The target was a YokE-like PH domain-containing protein from Paenibacillaceae.

Target sequence: MLFIHKKLIRKLTTPYIEANTQICYAQSQSFASYSSKTILLLNHDKLIILFLNFFSSKVIHTLEIPVTDLQEQNYNTGSLLDALWSFQSNGQRWRFRIIKKILPLGTMQQDFLDFLQHHIIR

Starting binder sequence: SREEEIRRVTIQIYSLGYWLGFVARDIAIMQAMGGLSEEDRRMLRESEEAFRELFAYHQSLVARLARLRN

In silico complex, binder last:
Amino acid sequence: MLFIHKKLIRKLTTPYIEANTQICYAQSQSFASYSSKTILLLNHDKLIILFLNFFSSKVIHTLEIPVTDLQEQNYNTGSLLDALWSFQSNGQRWRFRIIKKILPLGTMQQDFLDFLQHHIIR
Amino acid sequence: SREEEIRRVTIQIYSLGYWLGFVARDIAIMQAMGGLSEEDRRMLRESEEAFRELFAYHQSLVARLARLRN
């Protein structure tokens, strides 16, 4: 995984960001994924998945999923180091590994996971 | 307290080490690739520099933990 920092995240996310959007870096473990390296943008209304190239230097694909379409969600935070989030949407199962703390990103990952747990999961 | 500081430093060591492991793997893959563009080479150099800085910080946390336990 290439080094990710706040400036790069801001560059990649600026075209997609909306008010009250939480951001995280995540590894997609889904067979249908365009790439394994992703940035997730989440608010009360929708999830936007930015699929990154191997170098994490540009967005190669995007997918937008309304929160109401996130079905059969599974969320596991039992690991000290990462969380697993999965759901069904449009016949596809999506699974993300989210590292809980990435030092250069400050609290970004934790803020995303807190929002996910309290506002999106159930 | 000393015990709280030990716990905090231990968690930082594990978290940073976990992240650095992924970064190190990607750097190694990129170093083994042929045909990198100039942009790719610049990103590799930047990643290597950042890794060295964070690795040095990781080592300082390990040393700090050793001092807290003695």
């Amino acid at each position: 995984m290439l080094f990710i920092h706040k400036k790069l995240i801001r560059k990649l996310t600026t075209p997609y960001i909306e008010a009250n959007t939480q951001i995280c870096y995540a590894q997609s473990q889904s067979f249908a994924s365009y790439s394994s390296k992703t940035i997730l943008l989440l608010n009360h209304d929708k999830l936007i998945i930015l699929f990154l190239n191997f170098f994490s230097s540009k967005v190669i694909h995007t997918l937008e999923i309304p929160v109401t379409d996130l079905q059969e969600q599974n969320y596991n935070t039992g690991s000290l180091l990462d969380a697993l989030w999965s759901f069904q949407s449009n016949g596809q199962r999506w699974r993300f590994r989210i590292i809980k703390k990435i030092l250069p990103l400050g609290t970004m990952q934790q803020d995303f996971l807190d929002f996910l747990q309290h506002h999106i999961i159930r | 307290s000393r015990e709280e500081e030990i716990r905090r430093v231990t968690i930082q060591i594990y978290s940073l080490g976990y992240w650095l492991g992924f970064v190190a793997r990607d750097i190694a893959i990129m170093q083994a690739m042929g045909g990198l563009s100039e942009e790719d080479r610049r990103m590799l150099r930047e990643s290597e520099e950042a890794f060295r800085e964070l690795f040095a910080y990781h080592q300082s946390l390990v040393a700090r933990l050793a001092r807290l336990r003695n």

All the structures and changes in binding that follow were computed, not measured.

The first mutant combined W19V and V23F in the binder's first helix. With these mutations, the binder was predicted to grip the target far worse. W19 had rested against the target's M1, I4, I99 and I102, while V23 had grazed its M1, L2 and F3. The mutant could not be placed reliably. Losing the large ring or crowding position 23 might each have been responsible.

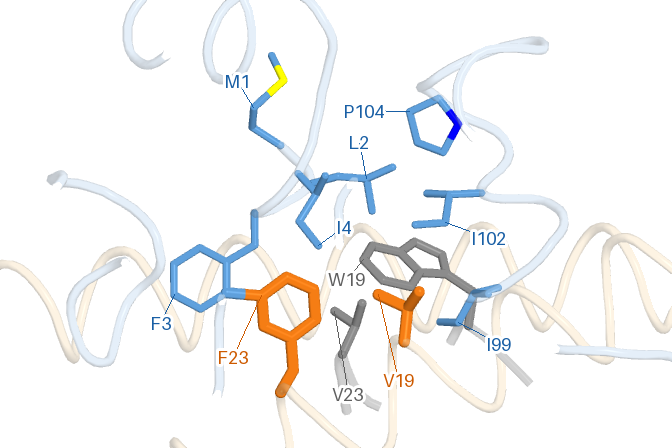
W19V and V23F, with old side chains in gray, new ones in orange, and target residues including M1, F3, I99 and I102 in blue. In every panel, a dashed line is a polar contact in that particular model; some don't hold up in repeat predictions, and the text doesn't count them.

M43T, applied to the second helix, yielded a predicted binder about equal to the starting design, which stayed in place. Methionine had leaned on the target's S57, whereas the shorter threonine only brushed S57 and F55. That contact apparently contributed little.

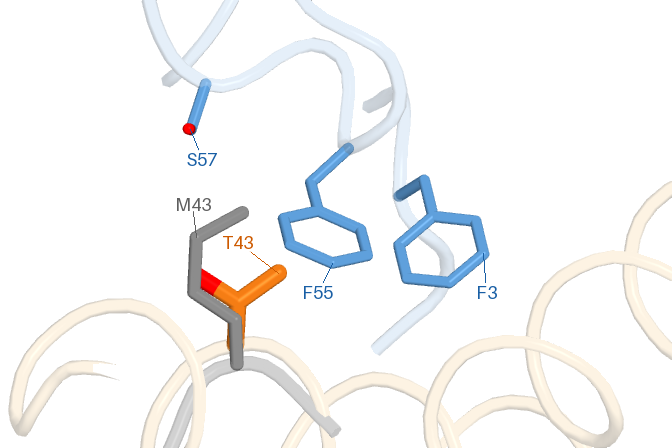
M43T beside the target's F3, F55 and S57.

What V23L and Y57H, one in each helix, did to predicted binding was reduce it sharply. V23 had lain near the target's first three residues, and Y57 against its L103. No dependable arrangement emerged afterward, so crowding at one site could not be distinguished from lost hydrophobic contact at the other.

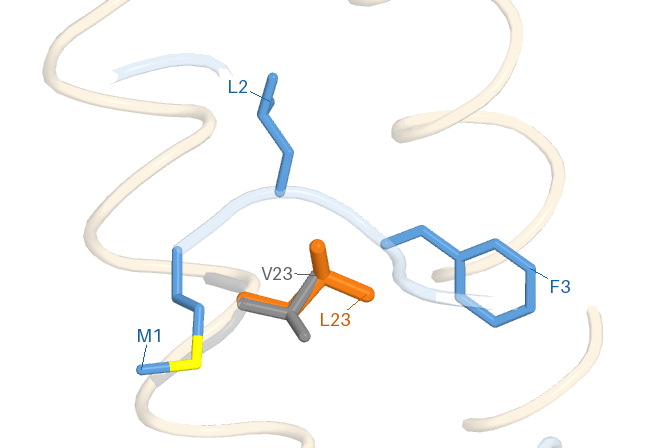
V23L near the target's M1, L2 and F3.

Next came V23F with the second-helix mutation S47I. The computed verdict was a large loss. Both original residues had lightly touched the target's L2 and F3, and the mutant had no convincing placement. Repeated losses with larger residues at position 23 suggested limited room, although none was tested alone.

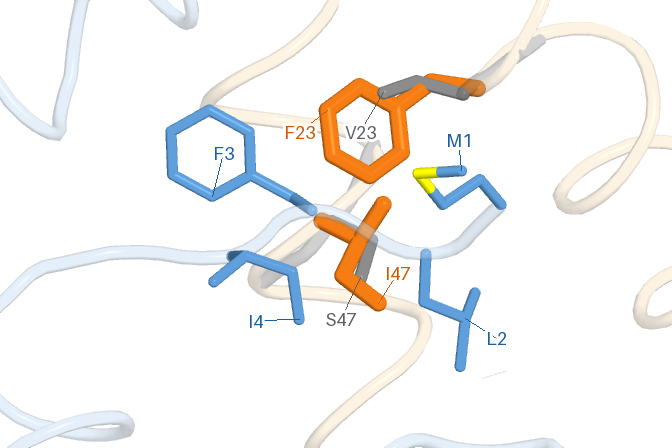
V23F and S47I, laid onto the earlier design's pose, beside the target's M1, L2, F3 and I4.

With S15Q in the first helix, the binder was predicted to grip far better, and this became the best design so far. Glutamine met the target's K101, as serine had. Elsewhere, the binder's I11 reached the target's L80, and W19 exchanged the target's I99 for F3 and P104. The longer polar side chain may have helped the helix settle against these hydrophobic residues.

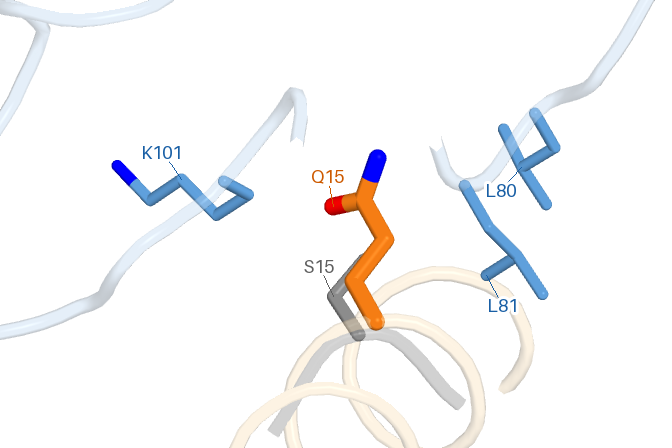
S15Q with the target's L80, L81 and K101.

Y18I, applied to the first helix of this new design, yielded a far looser predicted binder. Tyrosine had lain against the target's L81, D82 and I99 and formed a hydrogen bond with D82. The mutant's position was uncertain, but isoleucine lacked both the broad ring and the hydroxyl, a plausible reason for the loss.

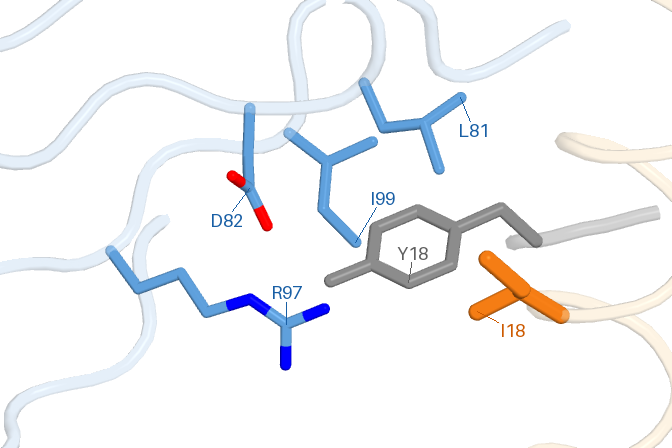
Y18I among the target's L81, D82, R97 and I99.

What I11W, earlier in that helix, did to modelled binding was weaken it greatly. Both side chains contacted the target's L80, and the binder's Y14 and M43 even gained contacts with the target's L81 and F55, respectively. The contacts did not explain this result.

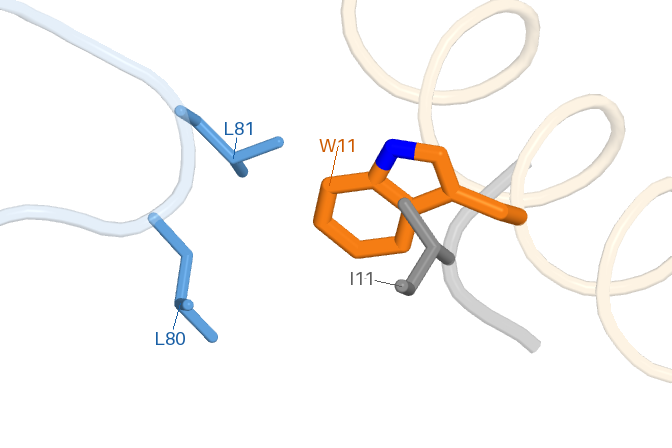
I11W next to the target's L80 and L81.

Then came M30A, near the end of the first helix. The predicted verdict was a large gain, and the mutation was carried forward with S15Q. Methionine had touched the target's L2 and F55, while alanine kept only F55. The binder's S47 gained a hydrogen bond to the backbone of the target's F3, and W19 regained the target's I99. Removing bulk perhaps allowed a closer fit.

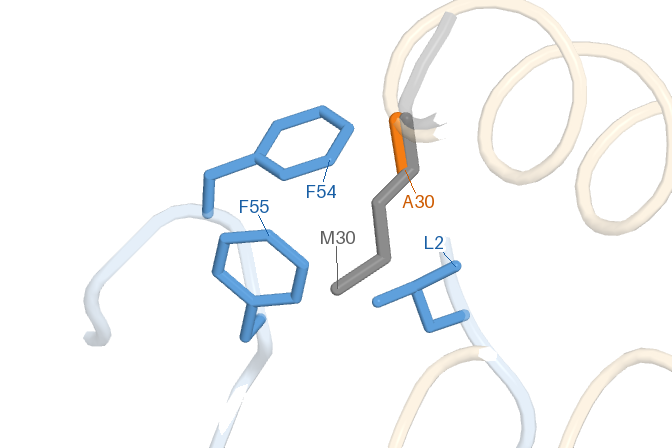
M30A facing the target's L2, F54 and F55.

With W19M in the first helix, the expected grip was about the same, and tryptophan stayed. Methionine preserved contacts with the target's M1, I102 and P104 but gave up F3 and I99. A long, flexible hydrophobic side chain apparently could stand in for the ring.

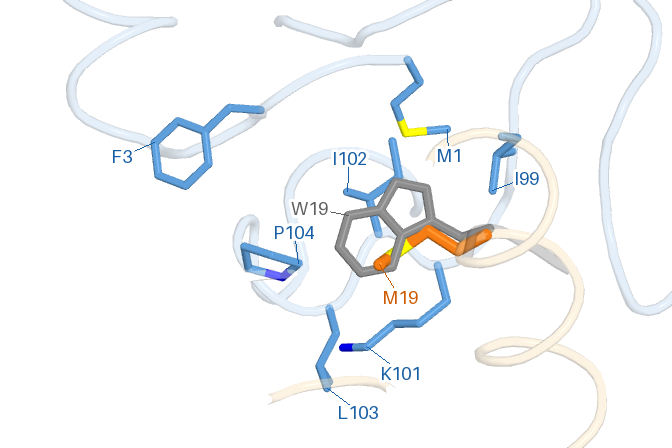
W19M amid target residues including M1, F3, I99, I102 and P104.

L54M, applied to the second helix, yielded a predicted binder on a par with the best design so far, and was not kept. Leucine had met the target's F3, whereas methionine met L103 and P104. One hydrophobic patch seemed to substitute for another.

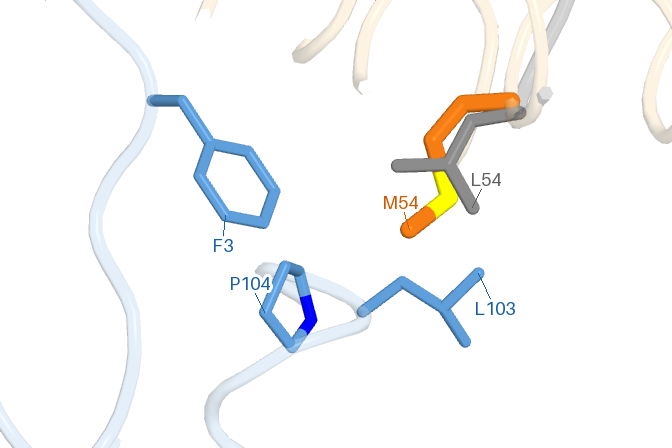
L54M with the target's F3, L103 and P104.

What D26M in the first helix did to computed binding was reduce it severely. Aspartate had formed hydrogen bonds to the backbone of the target's M1 and L2, and a salt bridge with its K37. Methionine touched the target's L2, K37 and F54 but made none of those polar links, and the binder's S47 also lost its hydrogen bond. Hydrophobic contact probably could not replace a well-placed negative charge.

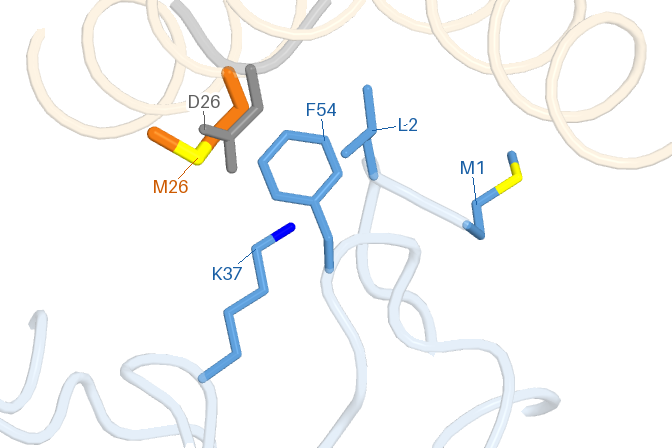
D26M beside the target's M1, L2, K37 and F54.

The next mutant paired Q15M with A30M, both in the first helix. The modelled verdict was a large loss, with no trustworthy placement. In the best design so far, Q15 had touched the target's K101 and hydrogen-bonded to its L80 backbone, while A30 had met its F55. The pair removed the amide and undid a favorable mutation, and either could have mattered.

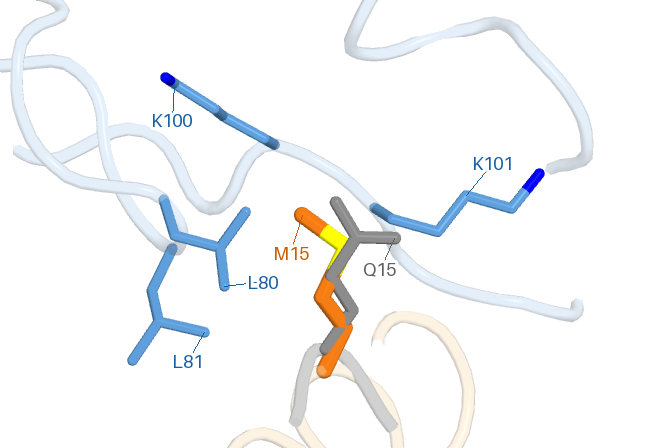
Q15M near the target's L80, L81, K100 and K101.

With Q15Y and D26G in the same helix, the binder was predicted to hold on far worse. Tyrosine touched the target's L81 and K101 but lacked the hydrogen bond to L80. Glycine merely skimmed the target's F54, with aspartate's hydrogen bonds and salt bridge gone. Losing polar anchors was a likely cause, though the two effects could not be separated.

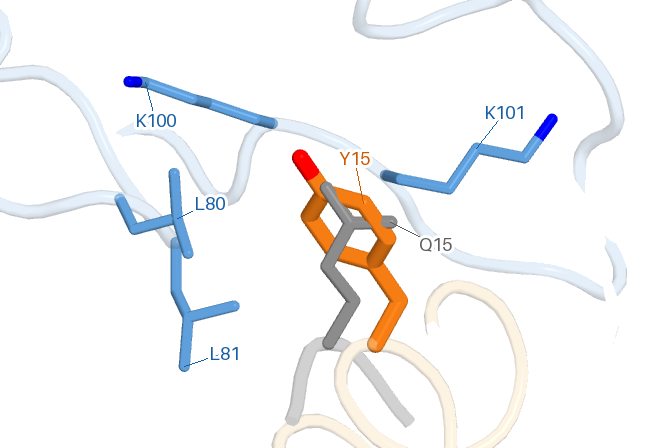
Q15Y alongside the target's L80, L81, K100 and K101.

L16F, applied to the first helix, yielded a looser predicted binder. Phenylalanine pressed against the target's L103, which leucine had only grazed. However, the binder's Y57 lost its own contact with L103, and W19 lost the target's I99. The new ring may have displaced more useful contacts.

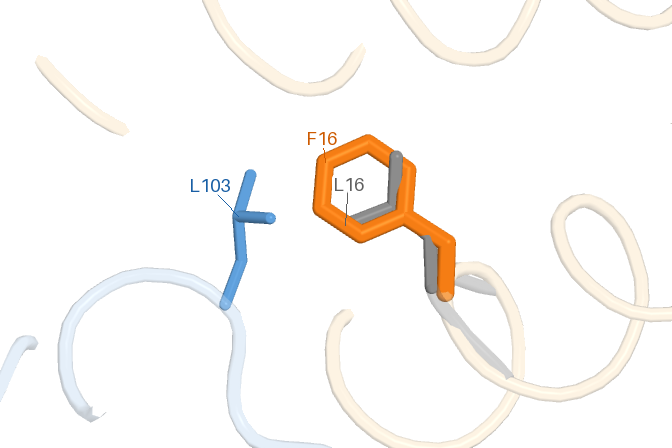
L16F and the target's L103.

What D40E and L54Y, together in the second helix, did to predicted binding was improve it, and both were carried forward. Glutamate touched the target's F55, as aspartate had. Tyrosine retained the target's F3 and added L103. The binder's W19 also reached L103 but left the target's I99, and I11 left the target's L80. Broader aromatic coverage might have helped, but neither mutation could be credited alone.

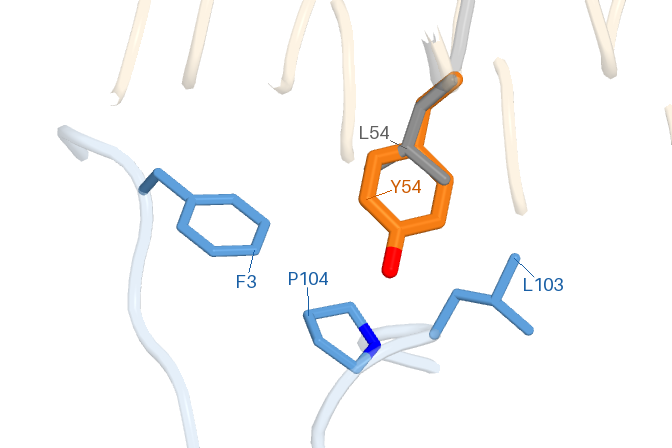
L54Y beside the target's F3, L103 and P104.

Another mutant joined W19Y and D26V in the first helix. The computed verdict was a large loss. Tyrosine kept the target's F3 and I102 and hydrogen-bonded to its I4 backbone, but lost M1, L103 and P104. Valine kept the target's L2 and F54 without the K37 salt bridge or the M1 hydrogen bond. The backbone bond between the binder's F22 and the target's M1 also disappeared. This fitted the earlier losses on replacing D26, though tyrosine might have contributed.

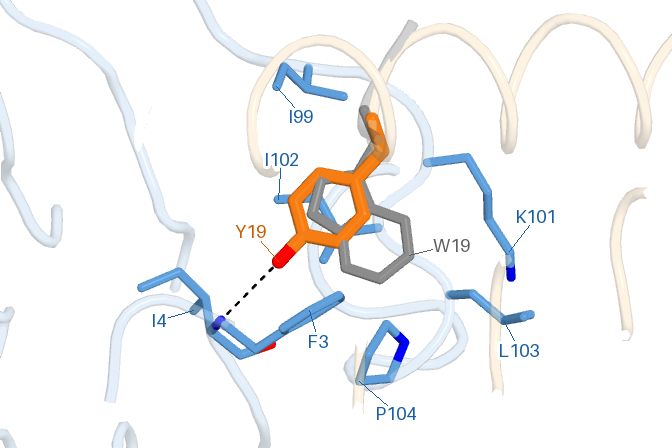
W19Y among target residues including F3, I4, I102, L103 and P104.

With A50G in the second helix, the predicted grip was about the same, and alanine remained. Glycine scarcely reached the target's F3, where alanine had rested, while the binder's S47 gained contact with the target's L2. These small changes may have offset each other.

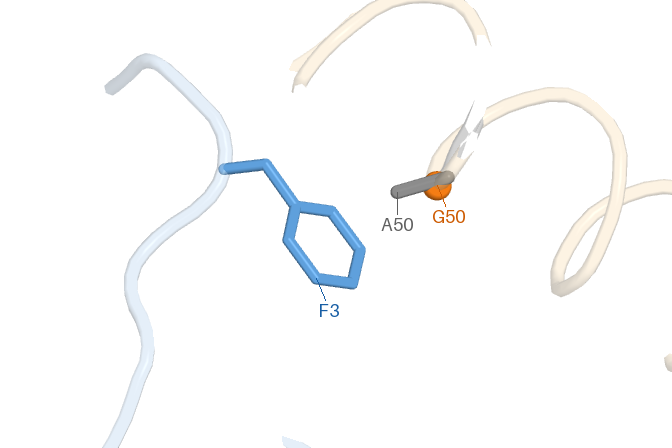
A50G next to the target's F3.

The best design overall carried S15Q, M30A, D40E and L54Y. It was predicted to bind far better than the starting design, with a confidently modelled interface.

Final binder sequence: SREEEIRRVTIQIYQLGYWLGFVARDIAIAQAMGGLSEEERRMLRESEEAFREYFAYHQSLVARLARLRN

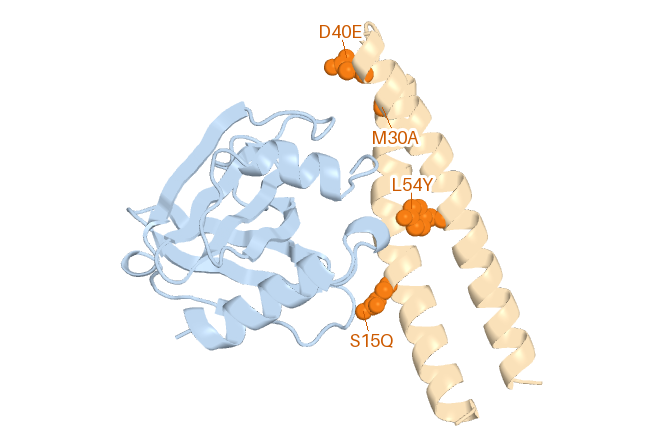
The final complex, with the target in pale blue, the binder in pale orange, and the side chains changed by S15Q, M30A, D40E and L54Y as orange spheres.

Against this target, the predictions favored polar anchors set among hydrophobic contacts. The anchors were glutamine at binder position 15 for the target's L80 backbone, tyrosine at 18 for its D82, and aspartate at 26 for its K37 and M1 backbone. Position 19 suited a large hydrophobic side chain, either tryptophan or methionine, against the target's M1, I102 and P104. Position 30 favored alanine over methionine beside the target's F55. Glutamate at 40 and tyrosine at 54 were favored as a pair, while positions 43 and 50 tolerated smaller residues.

The predictions argued against giving up those anchors, adding bulky rings at binder positions 11 or 16, and, less certainly, enlarging V23.